User: The target is the single-strand telomeric DNA-binding protein GBP2 from Saccharomyces cerevisiae.

Target sequence: GSHIDETAAKFTEGVNPGGDRNCFIYCSNLPFSTARSDLFDLFGPIGKINNAELKPQENGQPTGVAVVEYENLVDADFCIQKLNNYNYGGCSLQISYARRD

Starting antibody Fv, with heavy (HC) and light (LC) chains each numbered sequentially: VH: DVQLQESGPSLVKPSQTLSLTCSVTGDSISSRAWSWIRKFPGNRLEYMGYVLSNDTHEYNPSLKSRISITRDTSKNQYYLDLNSVTTEDTATYYCANLFRPYWGQGTLVTVSA VL: DIVLTQSPATLSVTPGNSVSLSCRASQSVGDNLHWYQQKSHESPRLLIKYADDLMSGIPSRFSGSGSGTDFTLSINSVETEDFGMYFCQQRDFFLFTFGGGTKLEIK

Computed backbone of the complex, before any changes:
């Protein structure tokens, strides 16, 4: 519902790709059918996740974007190493450190 | 309350395909990652692989040419096929979600002539 | 290829005493090391995630410690229901591996 959308909006608001090394991961090109729980199954094997949210719909269409916060910096490094360009549900994921402007 | 139950043959001959079904109740398999694990005689556990909600799968490299994990969301079931079995594939097979976690009770499969 | 080596293979203990079980990784796994218990005729049960994070519903006499390559599961004042197999597990993205296990048995 709208409550869930507001929480995701706060976590993903102002977050962009191509940041310097940090614990936040920006992921784009997710299949539009991706649910929040899928993020934990995809990113959880990398390391301990503090939070993960899908960026809410824009213009009635899923963004295909998620932001993931790992507890440990080295896990964010590993995430990019293993999952950038990973074929997930027919989509090639684009993963980098997130930046907050 | 989530329950996982393995079903299939308890005896398979060498060179045949071992086929098992995991039936899931209390949760939808379309929203979770589901895996197969086996326990050999002598208590060694081996992770076999998983399938994700969008049918993306990852298999243990030691099994890569022999294993297939598939699912049928309309039946809320997922499956293991292990080809060309030998007596070394004798084990108790578990279906599981390792992240929640949930485990089935396990089913012993013996590979014997 | 990460190998997890558990020692000892068998540990005999009188209830009431405390024990420590070792898991050593062939290369660093950070804190991405998890502990399972499996009693006879039961499915494995996750006790501790991420080296030291005790799962809900698991008695406080269980604890985990370590990072990198050397990990320990401790049981303070072993109870009769604690006997069984203990496995460590690590996750290398999609390739999960288990240690060979430690059998905890009554002395």
């Amino acid at each position: 519902g709208s409550h869930i959308d507001e929480t995701a909006a706060k976590f993903t608001e102002g977050v962009n790709p191509g940041g310097d090394r940090n614990c936040f991961i920006y992921c784009s090109n997710l299949p539009f059918s991706t649910a929040r729980s899928d993020l934990f199954d995809l990113f959880g094997p990398i390391g301990k996740i503090n939070n993960a949210e899908l960026k809410p719909q824009e213009n009635g269409q899923p963004t295909g974007v998620a932001v993931v916060e790992y507890e440990n910096l080295v896990d964010a490094d590993f995430c990019i190493q293993k999952l950038n360009n990973y074929n997930y549900g027919g989509c090639s994921l684009q993963i980098s450190y997130a930046r907050r402007d | 309350d989530v329950q996982l139950q393995e079903s299939g043959p308890s005896l398979v001959k060498p060179s045949q395909t071992l086929s098992l079904t995991c039936s899931v109740t209390g949760d939808s398999i379309s929203s979770r990652a589901w895996s197969w694990i086996r326990k050999f005689p002598g208590n060694r556990l081996e992770y076999m692989g998983y399938v994700l909600s969008n049918d993306t799968h990852e298999y243990n490299p030691s099994l890569k040419s022999r294993i297939s994990i598939t699912r049928d969301t309309s039946k809320n079931q997922y499956y293991l096929d292990l080809n060309s079995v030998t007596t070394e594939d004798t084990a108790t097979y578990y279906c599981a979600n390792l992240f929640r976690p949930y485990w089935g009770q396990g089913t012993l499969v013996t590979v014997s002539a | 290829d990460i190998v997890l080596t558990q020692s000892p293979a068998t540990l005999s203990v009188t209830p009431g005493n405390s024990v420590s079980l070792s898991c050593r990784a062939s290369q660093s796994v950070g804190d991405n090391l998890h502990w399972y218990q499996q009693k006879s005729h039961e499915s494995p049960r996750l006790l501790i995630k991420y080296a030291d994070d005790l799962m809900s519903g698991i008695p406080s006499r269980f604890s985990g410690s370590g990072s990198g390559t050397d990990f320990t599961l401790s049981i303070n004042s072993v109870e009769t229901e604690d006997f069984g197999m203990y496995f460590c597990q690590q996750r290398d993205f999609f390739l999960f591996t288990f240690g060979g296990g430690t059998k905890l048995e009554i002395k």

Advisor: All structures and binding outcomes here are computed predictions, not measurements.

User: HC S53 hydrogen-bonds to target D38. Is HC S53->P a gain, a loss or a wash?

Advisor: A large predicted loss. No reliable bound structure emerges. Proline lacks the hydroxyl for that bond and may also distort the loop.

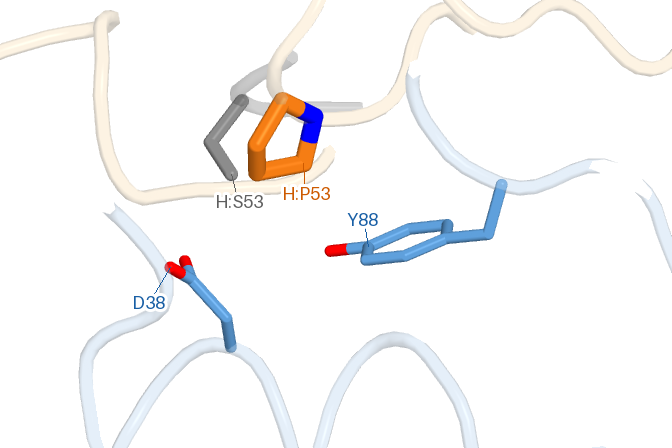
HC S53->P near target D38 and Y88, with the old side chain gray, the new one orange and target residues blue. These views use one predicted model apiece and draw its polar contacts as dashes; the discussion ignores those that don't recur across predictions.

User: LC Y50 lies against target G47 and K48. How should LC Y50->D compare with the parent?

Advisor: Binding is likely much impaired. The complex cannot be modelled with confidence. Aspartate could attract K48, but probably cannot replace the ring's broad surface.

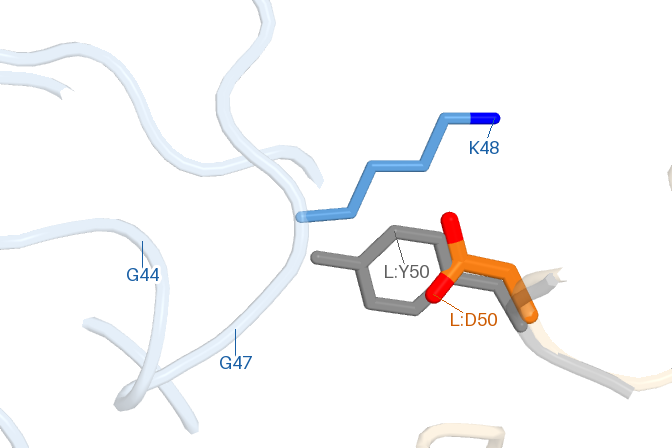
LC Y50->D, overlaid on the parent's pose, with target G44, G47 and K48.

User: LC R91 only grazes target P45. Does LC R91->F make a stronger partner?

Advisor: No, a much weaker one is predicted, with no dependable placement. A rigid ring may be hard to accommodate here.

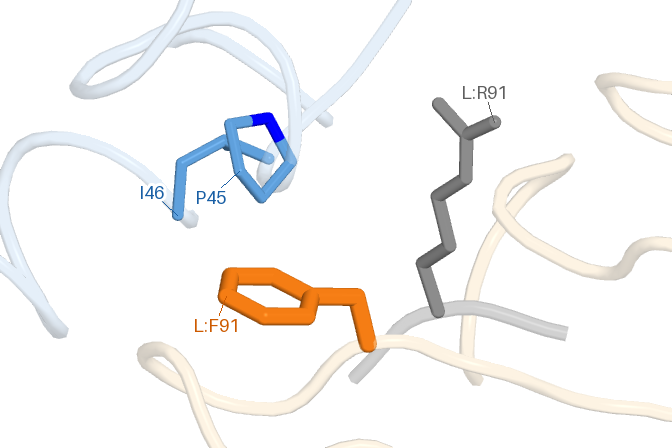
LC R91->F beside target P45 and I46.

User: LC F93 rests on target I46, K82, L83 and Y86. Would you class LC F93->E as stronger, weaker or unchanged?

Advisor: Much weaker, by prediction. The binding geometry becomes uncertain, plausibly because a charged carboxylate suits this largely nonpolar patch poorly.

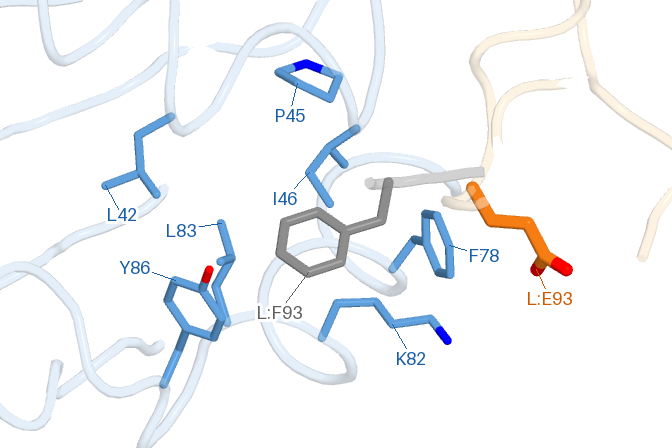
LC F93->E, overlaid on the parent's pose, with target residues including I46, K82, L83 and Y86.

User: HC N54 touches target Y88 and G89, and HC F99 touches target P45. LC D31 sits near the target's acidic E71 and D75, while LC R91 skims P45. Is HC N54->L/HC F99->M/LC D31->K/LC R91->S expected to enhance or reduce affinity?

Advisor: It is expected to enhance it, and this candidate becomes the parent. HC L54 contacts target P31 and G89, HC M99 covers target G44 and P45, and LC S91 sits against P45. LC K31 has no persistent contact, while HC R100 gains a salt bridge to target D41. Better packing and less charge repulsion may both help, but this candidate cannot separate the mutations' effects.

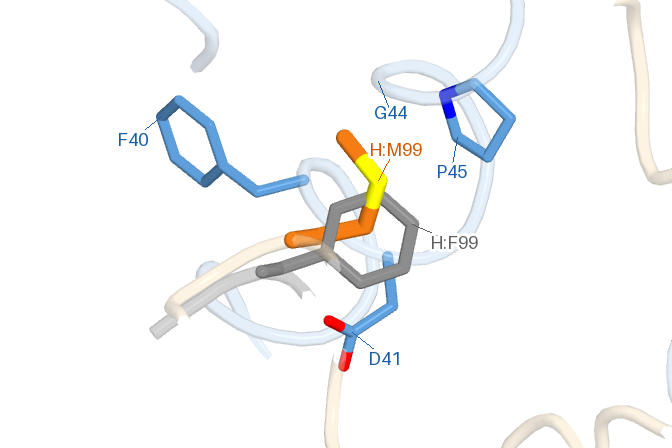
HC F99->M with target F40, D41, G44 and P45.

User: LC F93 now touches target K82, L83 and Y86. Gain, loss or wash for LC F93->L?

Advisor: A predicted loss. Leucine keeps L83 and Y86 but loses K82, suggesting that the ring's reach matters as well as its nonpolar character.

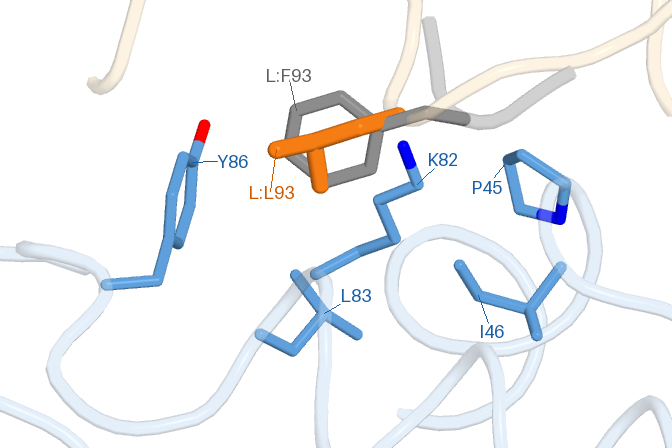
LC F93->L with target P45, I46, K82, L83 and Y86.

User: HC L54 contacts target P31 and G89. What is expected from the reversion HC L54->N?

Advisor: Binding is likely much worse than the parent's. Asparagine merely brushes target P31, S33, T34 and Y88. The HC R100 salt bridge to target D41 disappears, as does LC F94's contact with target P45. This isolates leucine as important in this parent, probably for its nonpolar packing.

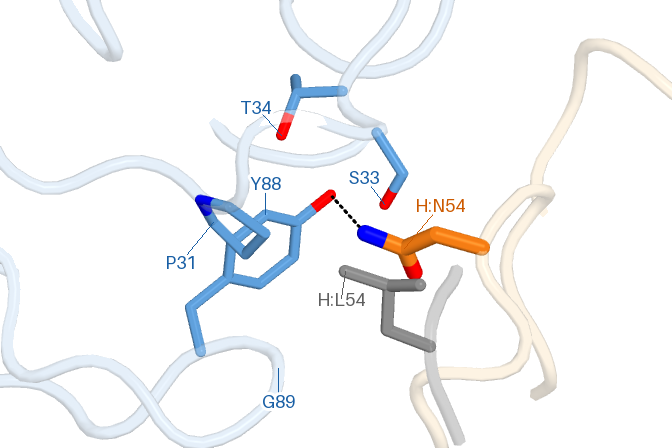
HC L54->N with target P31, S33, T34, Y88 and G89.

User: LC Y50 now hydrogen-bonds to the target's G44 backbone, besides covering G47 and K48. Does LC Y50->T give GBP2 a stronger partner?

Advisor: No, the prediction is a far weaker one, without a trustworthy pose. Like aspartate, threonine is probably too short to stand in for tyrosine.

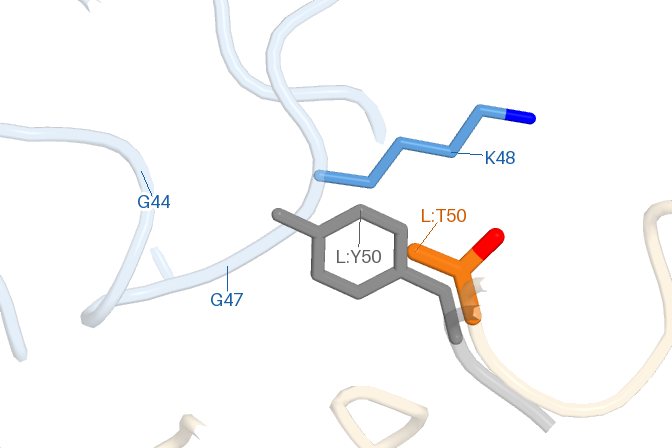
LC Y50->T, overlaid on the parent's pose, with target G44, G47 and K48.

User: LC D92 hardly reaches target P45 and F78. Where does LC D92->T fall: stronger, weaker or no change?

Advisor: It is a stronger predicted binder and the new parent. Threonine settles against F78, whose ring may prefer a methyl group to a carboxylate. The gain comes despite LC F93 losing target L83 and Y86, and LC F94 losing target P45.

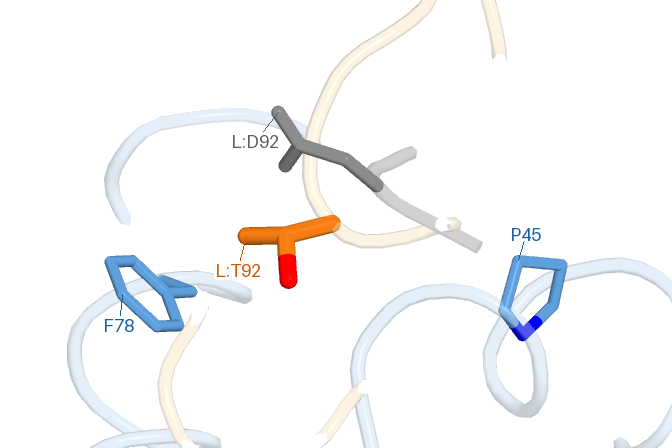
LC D92->T with target P45 and F78.

User: HC L52 sits against target D41 and Y88. Should HC L52->F raise or lower affinity?

Advisor: It is expected to lower it sharply. Phenylalanine keeps Y88 but trades D41 for target L42, so the larger ring may fit this space less well.

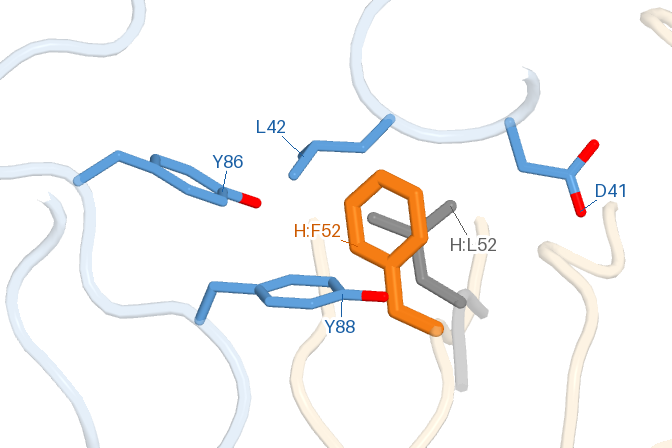
HC L52->F with target D41, L42, Y86 and Y88.

User: HC D55 has no lasting target contact. Is HC D55->G a gain, a loss or a wash?

Advisor: A predicted wash, so the parent stays. Glycine makes no lasting contact either. HC S53 loses a hydrogen bond to target Y88, HC T56 its packing with Y88, and HC L54 its contact with target G89, suggesting that this loop tolerates some rearrangement.

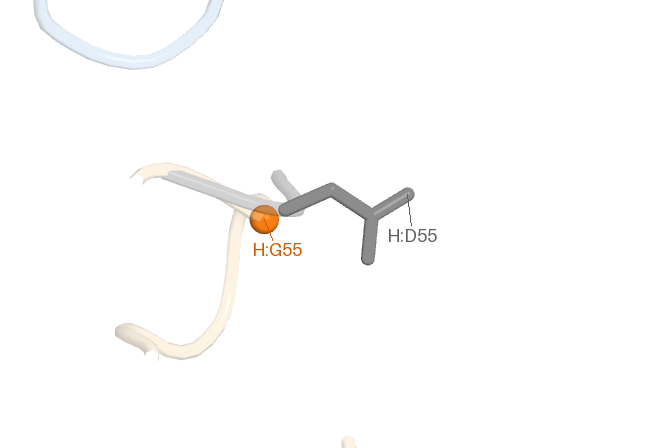
HC D55->G, with no target residue close enough to draw.

User: LC S91 touches target P45 and hydrogen-bonds to its backbone. How should LC S91->I fare against the parent?

Advisor: Binding is likely far poorer. Isoleucine still touches P45 but cannot make the bond. LC F94 gains contact with P45, while LC F96 loses it and LC Y50 loses its bond to target G44. The missing hydroxyl and added bulk are plausible causes.

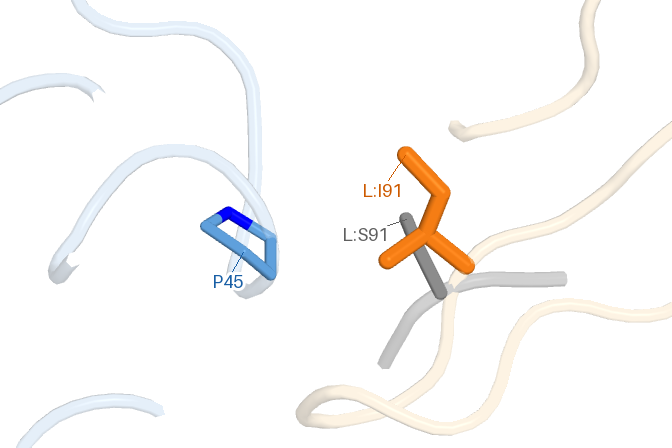
LC S91->I beside target P45.

User: HC R32 forms a salt bridge with target D38 and a backbone hydrogen bond to target D41. Does HC R32->K make a stronger partner?

Advisor: No, a much weaker one is expected, and its placement is uncertain. Lysine keeps the charge, so arginine's reach or forked hydrogen-bonding tip may be what matters.

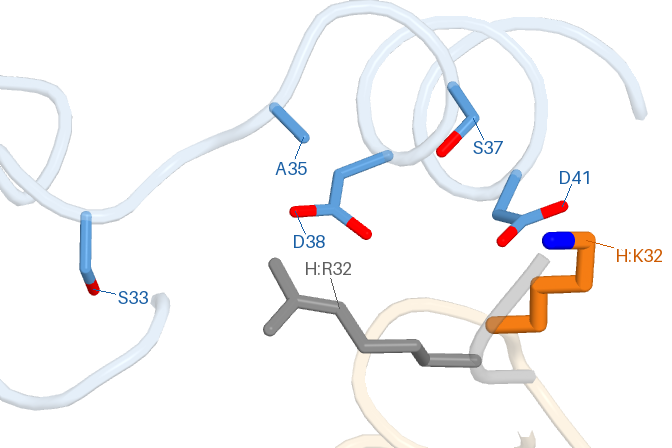
HC R32->K, overlaid on the parent's pose, with target residues including S37, D38 and D41.

User: HC I29 makes no consistent contact with the target. Is HC I29->V stronger, weaker or unchanged?

Advisor: Stronger, as modelled, and it becomes the parent. Valine makes no consistent contact either, so the contacts do not explain the gain.

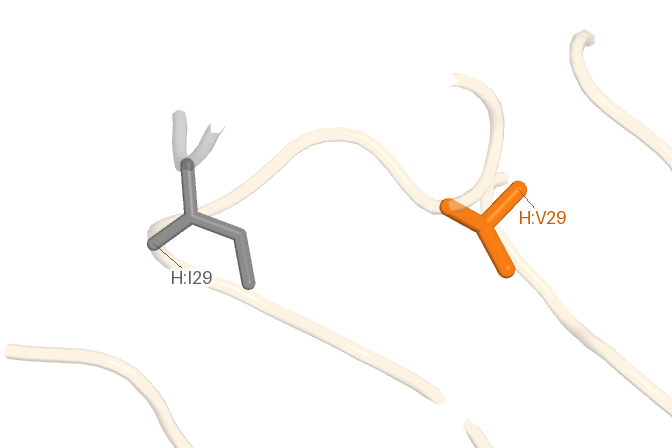
HC I29->V, with the old binder overlaid on the new pose and no target residue close enough to draw.

User: LC S91 still touches target P45 and bonds to its backbone. Is LC S91->V expected to enhance or reduce affinity?

Advisor: It is expected to reduce it greatly. Valine keeps the contact without the bond, and a regained salt bridge from HC R100 to target D41 does not compensate. As with isoleucine, this points to a preference for serine's small size and hydroxyl.

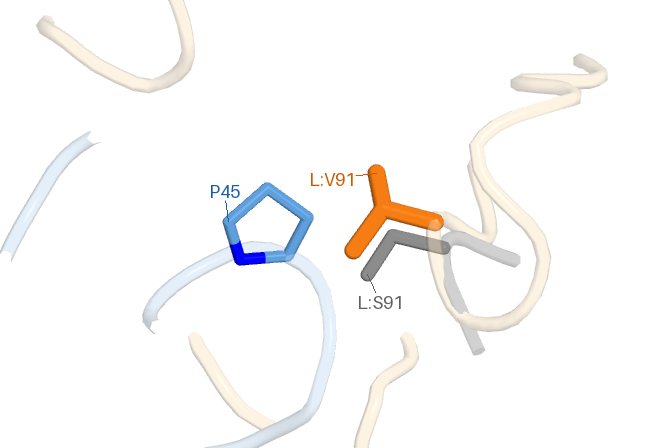
LC S91->V beside target P45.

User: HC L52 still lies against target D41 and Y88. Gain, loss or wash for HC L52->Y?

Advisor: A large predicted loss, with no convincing bound arrangement. Together with phenylalanine, this suggests too little room for an aromatic ring.

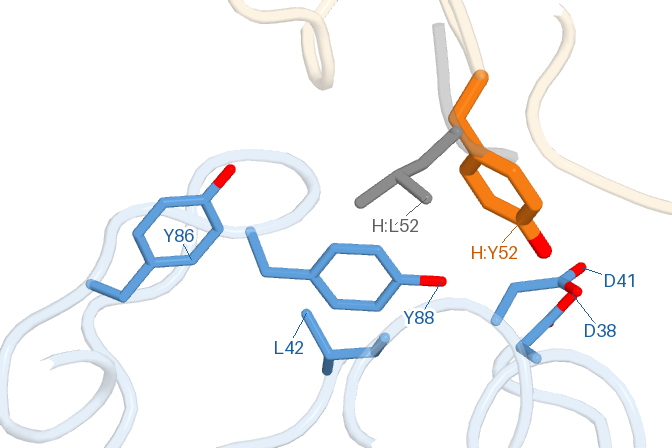
HC L52->Y, overlaid on the parent's pose, with target D38, D41, L42, Y86 and Y88.

User: Which candidate is best overall?

Advisor: The one carrying HC I29->V/HC N54->L/HC F99->M/LC D31->K/LC R91->S/LC D92->T. It is predicted to bind far better than the start, with a confidently modelled interface.

Its sequence: VH: DVQLQESGPSLVKPSQTLSLTCSVTGDSVSSRAWSWIRKFPGNRLEYMGYVLSLDTHEYNPSLKSRISITRDTSKNQYYLDLNSVTTEDTATYYCANLMRPYWGQGTLVTVSA VL: DIVLTQSPATLSVTPGNSVSLSCRASQSVGKNLHWYQQKSHESPRLLIKYADDLMSGIPSRFSGSGSGTDFTLSINSVETEDFGMYFCQQSTFFLFTFGGGTKLEIK

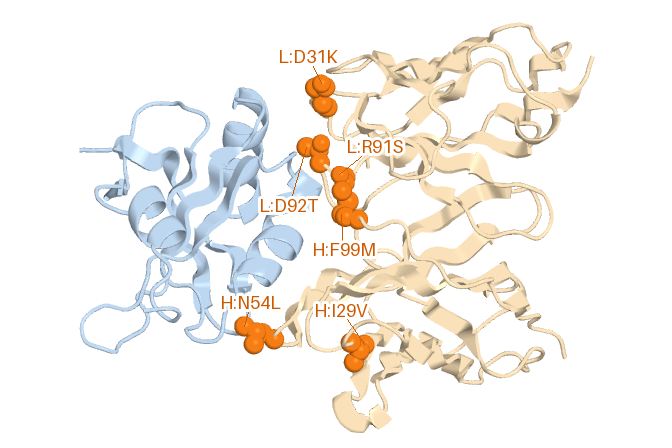
The whole final complex, with the target pale blue, the binder pale orange and side chains that differ from the start as orange spheres.

User: What does this target want from a binder?

Advisor: Around target G44 to K48, the predictions favor tyrosine at LC 50 and serine at LC 91, each combining packing with a hydrogen bond to the target's backbone. HC M99 and LC F96 also contact target P45, and LC D53 pairs with target K48, though none is tested alone. Near target F78 and K82, threonine is favored at LC 92 and phenylalanine at LC 93.

Around target P31, D41 and Y88, the predictions favor leucines at HC 52 and 54. Near target D38, they favor the hydroxyl of HC S53 and arginine at HC 32. Valine is preferred at HC 29 for unclear reasons.

They argue against rings at HC 52, proline at HC 53, asparagine at HC 54, short side chains at LC 50, larger nonpolar ones at LC 91, and glutamate or leucine at LC 93. Even lysine at HC 32, which keeps the charge, is disfavored.